# Side-chain swaps in a nanobody against a DUF2185 protein

The target is a DUF2185 domain-containing protein from Mesorhizobium.

Target sequence: MGDWKFKDSKNLAVISTRKILSQDSWIAYVSHDVEDNSWQFYGNEVEVDQDDLILVGLIEIVELDETVEQLADLPLGWHAWRDTKTSPWKRGKMPPELPEPTN

Starting nanobody, numbered sequentially along the chain: QVQLVESGGGVVQPGRSLRLSCAASGFTLHGNVSGWYRQAPGKQRELVASILGNGIRINYADSVKGRFTISRDNSKNTMYLQMNSLKPEDTAVYYCATVVYIDGDWKLYWGQGTQVTVSS

Co-folded model of the target and the binder:
Amino acid sequence: MGDWKFKDSKNLAVISTRKILSQDSWIAYVSHDVEDNSWQFYGNEVEVDQDDLILVGLIEIVELDETVEQLADLPLGWHAWRDTKTSPWKRGKMPPELPEPTN
Amino acid sequence: QVQLVESGGGVVQPGRSLRLSCAASGFTLHGNVSGWYRQAPGKQRELVASILGNGIRINYADSVKGRFTISRDNSKNTMYLQMNSLKPEDTAVYYCATVVYIDGDWKLYWGQGTQVTVSS
């Protein structure tokens, strides 16, 4: 692991899933959340199982998948995603909630 | 160009199930918030369910909680609405919708709608 790329400490508690930590899944989605100034890392599953969520150190995520270092500059309130394990990361601002409809 | 196409509507008896699909093109669902709205005759359009990411943020209207499930398949760029225990009051045109960041602004896009009719 060369230089540490994140502003956050290596032991920052972040949210991920047991499937990612066991390598039964790969990281497909990342958010950098304004609410707690921390990160979430999810796989490509159709639906996130709430019982599968765990807290881990940020360094554990980076050691699993070094491509996450490309997201070290992802601003608070932004998220990133990729279509496959080898696809480039795409990023954008977190979208607003869907509005009440106009007729 | 952003496009949403609904399918899976039909006529069913009360208590039965339907699964709606929303095929997206011109953007990826995986980076955007998407959802289902419905409009019954003479009523205002209402938000039924919404999803962000692979289910990290899901919301349902109270009237459908426990009966409807929103999901999506990123490999097919398709969103779904599983509708169980259908009631006559679920009769409506169902629209998929998404918000996409284009030209410096968040823009709301709609599909053309698919009819769901629940009757004996």

Every structure and outcome here is a computed prediction, and none has been measured.

## Alanine in place of Gly31

The first step puts alanine in place of Gly31 in CDR1 and is predicted to diminish binding relative to the starting design, which remains the reference. The glycine backbone hydrogen-bonds to target His79. The alanine variant cannot be placed reliably, so its contacts are unknown, but there may be little room for a side chain here.

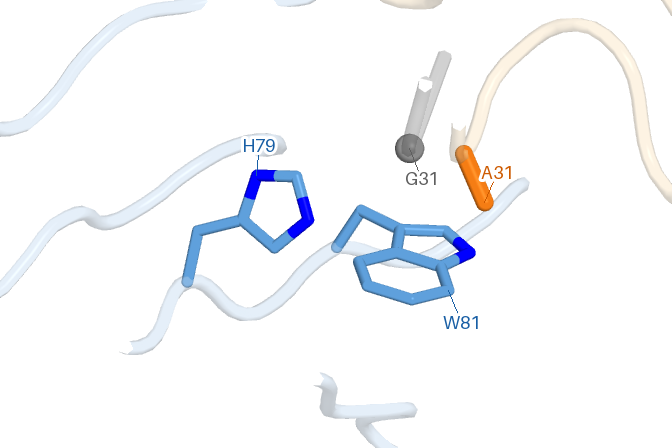
Alanine in place of Gly31 near target His79 and Trp81, with the old residue gray, the new one orange and the target's residues blue. Throughout, dashed lines are the polar contacts of just the one model drawn; some don't hold up in repeat predictions, and the text doesn't count them.

## Tyrosine in place of Val33

With tyrosine in place of Val33 in CDR1, predicted binding is essentially unchanged, so valine stays. Valine rests against target Pro95 and Leu98, whereas tyrosine lies along Pro95, Pro96 and Glu97. The larger ring seems to trade one patch for another of similar value.

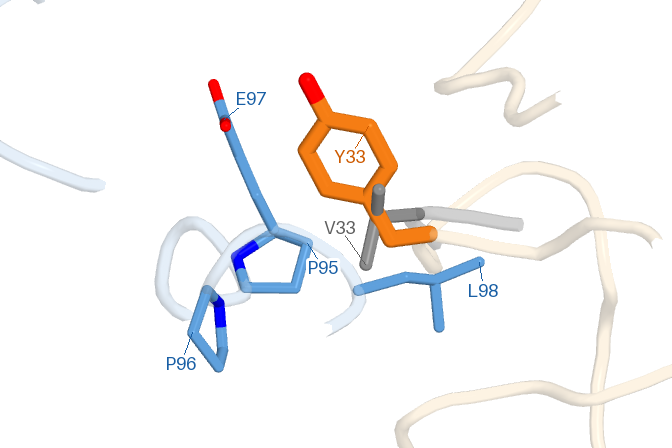
Tyrosine in place of Val33, with target Pro95 through Leu98.

## Tryptophan in place of Ser34

Tryptophan in place of Ser34, also in CDR1, makes no appreciable difference to modelled binding and is not kept. Both residues only graze target Leu98. Binder Asn54 picks up contact with target Tyr29, without evident benefit.

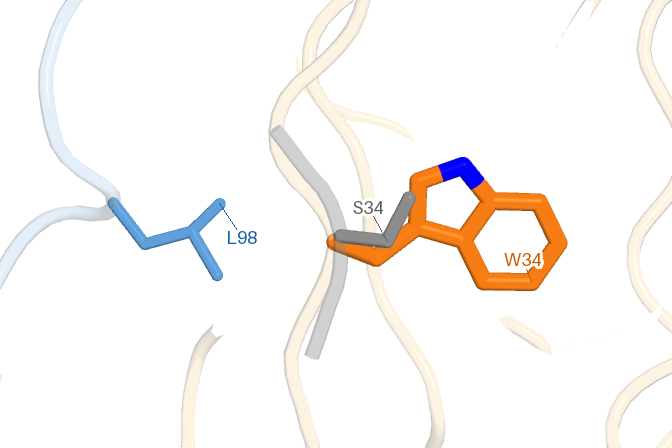
Tryptophan in place of Ser34, with target Leu98.

## Aspartate in place of His30

Aspartate in place of His30 in CDR1 is predicted to boost binding, and this variant becomes the reference. Histidine sits against target Ala28, Tyr29 and Trp81. Of these, aspartate keeps only Trp81, but it adds a hydrogen bond to that residue and a salt bridge to target Lys90. These polar interactions plausibly outweigh both the lost packing and the repulsion from nearby target Asp83.

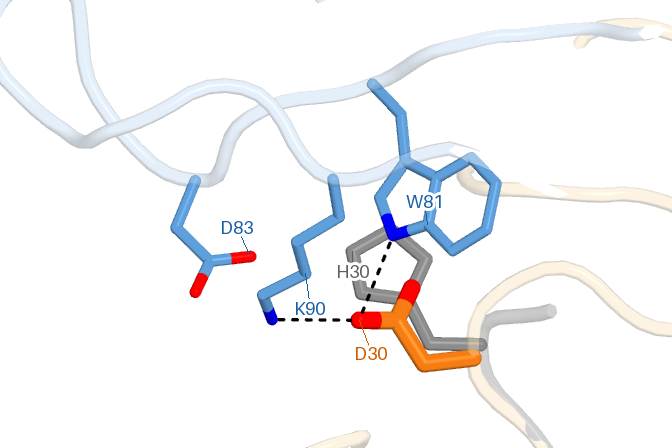
Aspartate in place of His30, with the old binder overlaid on the new pose beside target Trp81, Asp83 and Lys90.

## Proline in place of Ile58

The modelled interface deteriorates with proline in place of Ile58 in CDR2, and the swap is dropped. Isoleucine skims target Val46 and Glu47, while proline settles against Glu47. Elsewhere, binder Asn54 gains contact with target Tyr29, binder Tyr101 exchanges packing for a hydrogen bond at target Lys93, and binder Leu52 loses target Pro95. Proline restricts the backbone and lacks an amide hydrogen, so it may distort CDR2.

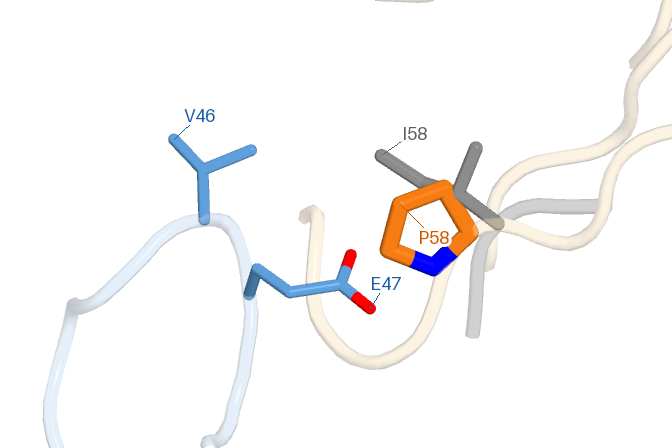
Proline in place of Ile58, with target Val46 and Glu47.

## Valine in place of Gly53

Valine in place of Gly53 in CDR2 leaves predicted binding level with the reference, which keeps its glycine. Glycine has no persistent partner on the target, while valine reaches Tyr29 and Trp81. Covering aromatic surface is often useful, but the cost of fitting a branched side chain into the loop may cancel the benefit.

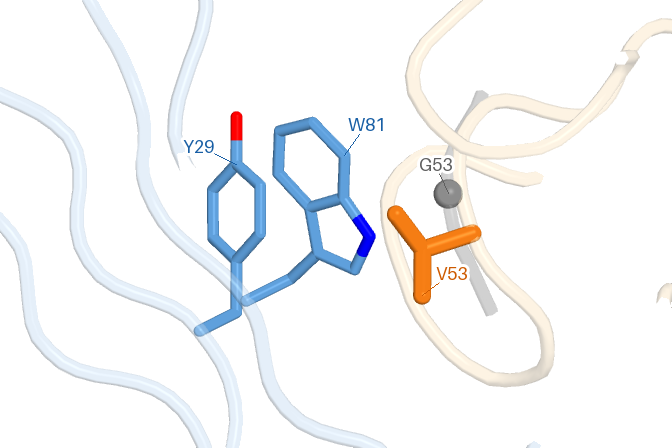
Valine in place of Gly53, with target Tyr29 and Trp81.

## Phenylalanine in place of Ser34

Phenylalanine in place of Ser34 gives a predicted loss and is set aside. Position 34 still only brushes target Leu98, and binder Leu47 in the framework loses its contact with that residue. That lost packing may be the cost, since bulk alone would not explain why tryptophan is tolerated.

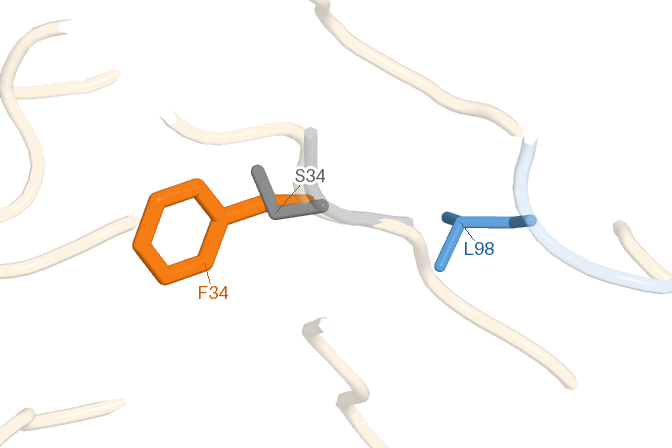
Phenylalanine in place of Ser34, with target Leu98.

## Lysine in place of Asp30

The variant with lysine in place of Asp30 is expected to be a weaker binder, so aspartate stays. Lysine still leans on target Trp81, but it bridges to Asp83 instead of Lys90 and hydrogen-bonds to the Arg82 backbone instead of Trp81. Binder Leu52 also gains target Met94, and binder Asn54 hydrogen-bonds to the backbone of target Gly43. Either charge finds a partner here, but aspartate's pairing with Trp81 and Lys90 appears to be worth more.

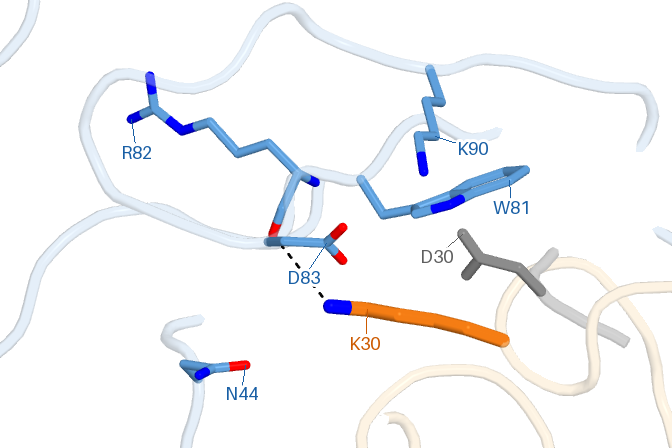
Lysine in place of Asp30, with target Trp81, Arg82, Asp83 and Lys90.

## Aspartate in place of Ser34

Aspartate in place of Ser34 is predicted to diminish binding and is not carried forward. The marginal contact with target Leu98 is the same before and after, so the contacts do not explain the result.

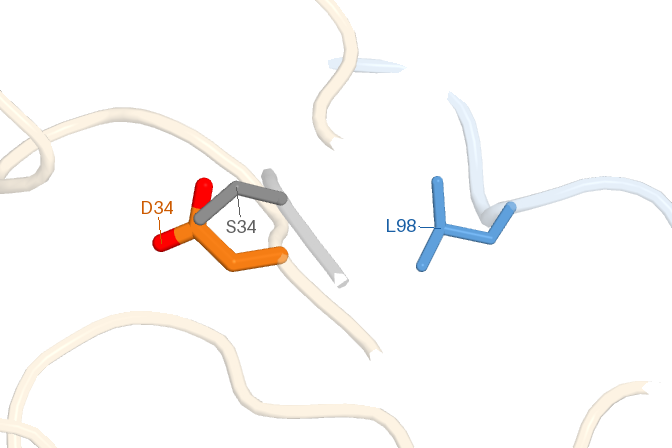
Aspartate in place of Ser34, with target Leu98.

## Tyrosine in place of Trp106

Tyrosine in place of Trp106 in CDR3 brings a large predicted loss, and the reference stands. Tryptophan spans target Lys93, Met94, Pro95 and Pro96. The tyrosine variant yields no trustworthy binding geometry, but a reasonable inference is that its smaller ring cannot cover this stretch as the indole does.

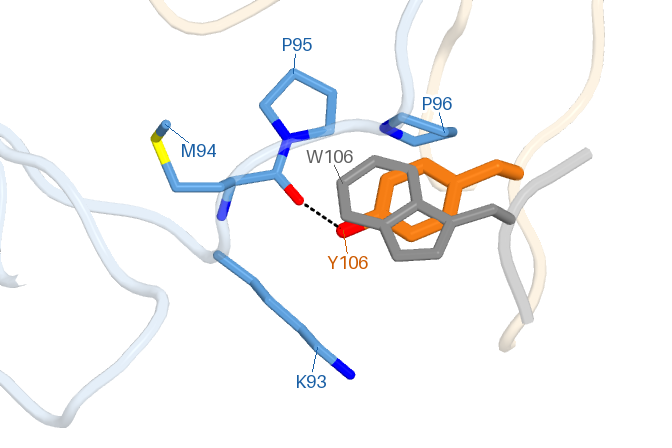
Tyrosine in place of Trp106, with target Lys93 through Pro96.

## Glutamate in place of Ser34

Predicted binding holds steady with glutamate in place of Ser34, and serine is retained. Glutamate, like serine, hardly reaches target Leu98. With glutamate and tryptophan tolerated but aspartate and phenylalanine disfavored, neither charge nor size gives a simple rule for this position.

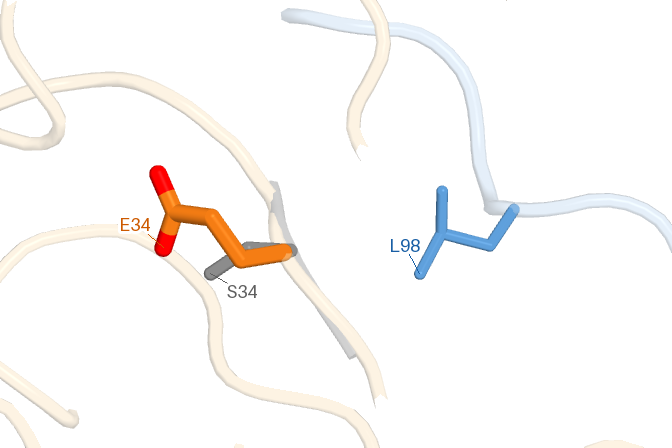
Glutamate in place of Ser34, with target Leu98.

## Tryptophan in place of Leu108

Tryptophan in place of Leu108 in CDR3 is a neutral step in the predictions, so leucine remains. Leucine touches target Pro99, and tryptophan extends this to Leu98, while binder Tyr101 gains a hydrogen bond to target Lys93. Extra contacts do not necessarily add predicted affinity.

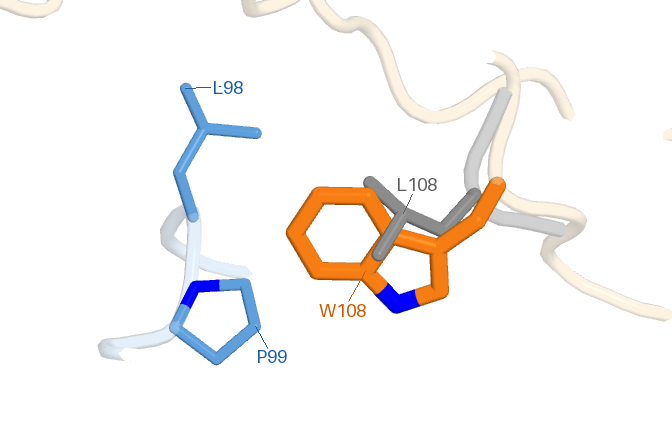
Tryptophan in place of Leu108, with target Leu98 and Pro99.

## Arginine in place of Trp106

With arginine in place of Trp106, the modelled interface deteriorates sharply, and the swap is discarded. The resulting pose is too uncertain to interpret. A flexible, charged side chain is probably a poor substitute for a broad, rigid ring system against target Lys93 through Pro96.

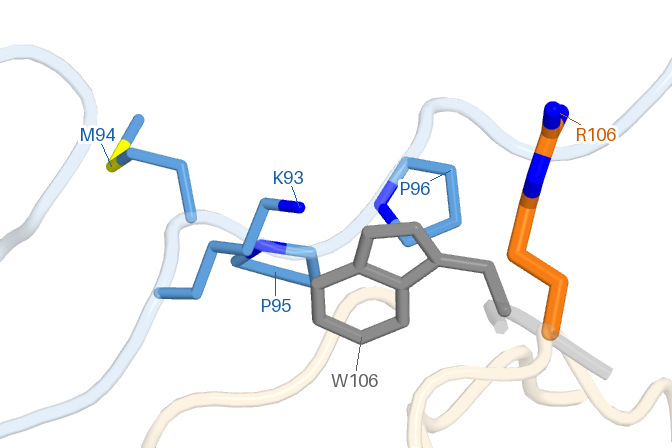
Arginine in place of Trp106, with target Lys93 through Pro96.

## Asparagine in place of Gly31

Asparagine in place of Gly31 is expected to make a much weaker binder, so glycine stays. The new side chain meets target Trp81, but the backbone hydrogen bond to target His79 disappears. Together with the alanine result, this suggests that the loop needs glycine's small size or backbone freedom to make that bond.

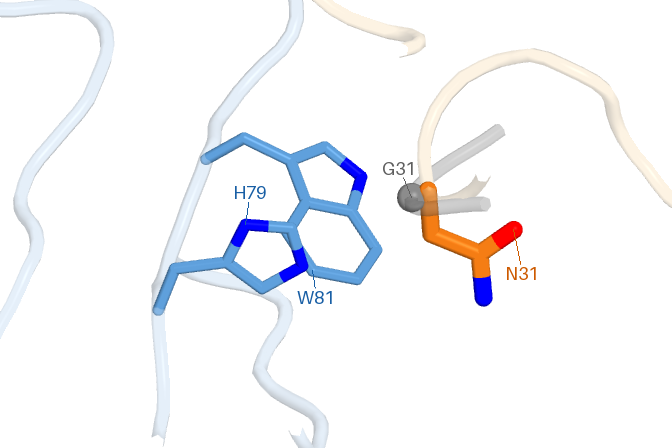
Asparagine in place of Gly31, with target His79 and Trp81.

## Tyrosine in place of Leu52

Tyrosine in place of Leu52 in CDR2 brings a large predicted gain and joins Asp30 in the reference. Before the swap, leucine contacts target His79 and Pro95. Tyrosine gives up His79, lies against Pro95 and Glu97, and hydrogen-bonds to the Pro95 backbone. Aromatic rings pair well with proline, and a hydroxyl can engage an exposed carbonyl, which likely explains the fit. Binder Asn54 also gains packing against target Tyr29 and Trp81, so some of the benefit may be indirect.

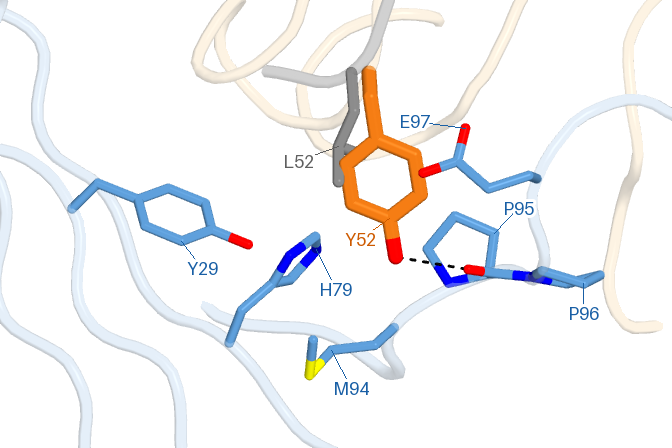
Tyrosine in place of Leu52, with target Tyr29, His79 and Met94 through Glu97.

## Isoleucine in place of Gly31

Isoleucine in place of Gly31 is predicted to diminish binding greatly and is not kept. It presses against target His79 and Trp81 but lacks glycine's backbone hydrogen bond. Neighboring binder Asp30 loses its hydrogen bond and packing with Trp81, and is no longer close to target Asp83. New hydrogen bonds from binder Tyr52 to target Tyr29 and His79 do not compensate. The added bulk seems to shift this part of CDR1 out of position.

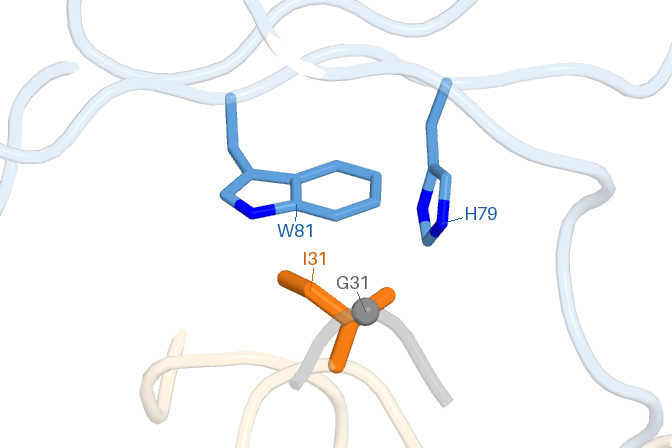
Isoleucine in place of Gly31, with target His79 and Trp81.

## The resulting design and what the target favors

The best design of the series carries aspartate in place of His30 and tyrosine in place of Leu52. It is expected to be a much stronger binder than the starting nanobody, although confidence in its modelled interface is only moderate.

Final sequence: QVQLVESGGGVVQPGRSLRLSCAASGFTLDGNVSGWYRQAPGKQRELVASIYGNGIRINYADSVKGRFTISRDNSKNTMYLQMNSLKPEDTAVYYCATVVYIDGDWKLYWGQGTQVTVSS

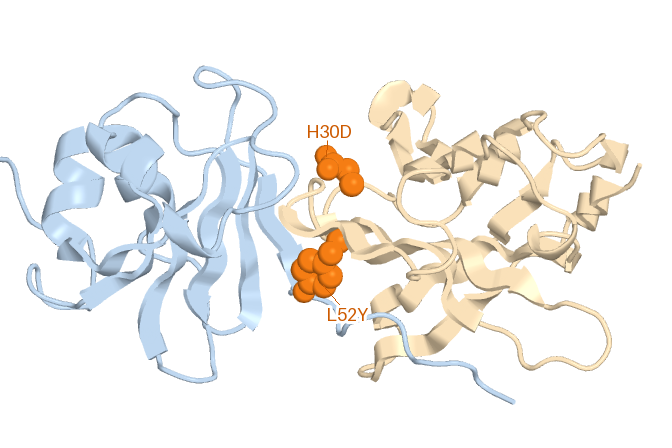
The whole final complex, with the target pale blue, the binder pale orange, and binder Asp30 and Tyr52 as orange spheres.

The predictions favor a binder that covers the target's proline-rich stretch from Lys93 to Pro99 with aromatic and aliphatic side chains. The clearest preferences there are tryptophan at binder position 106 and tyrosine at 52, which combines ring packing with a hydrogen bond to the target backbone. Binder Val33, Tyr37, Leu47, Val99, Tyr101 and Leu108 line the same stretch, and binder Arg57 forms a salt bridge with target Glu97, though most of these positions are untested.

On the target's strand surface, the predictions favor aspartate at binder position 30, facing Trp81 and Lys90, and glycine at 31, bonding to His79. Binder Asn54 and Ile56 cover target Tyr29 nearby.

The predictions argue against adding a side chain at binder position 31, replacing the indole at 106, reversing the charge at 30 or putting proline at 58. The larger residues tried at 33, 53 and 108 bring no predicted gain, and none of the swaps at 34 improves on serine.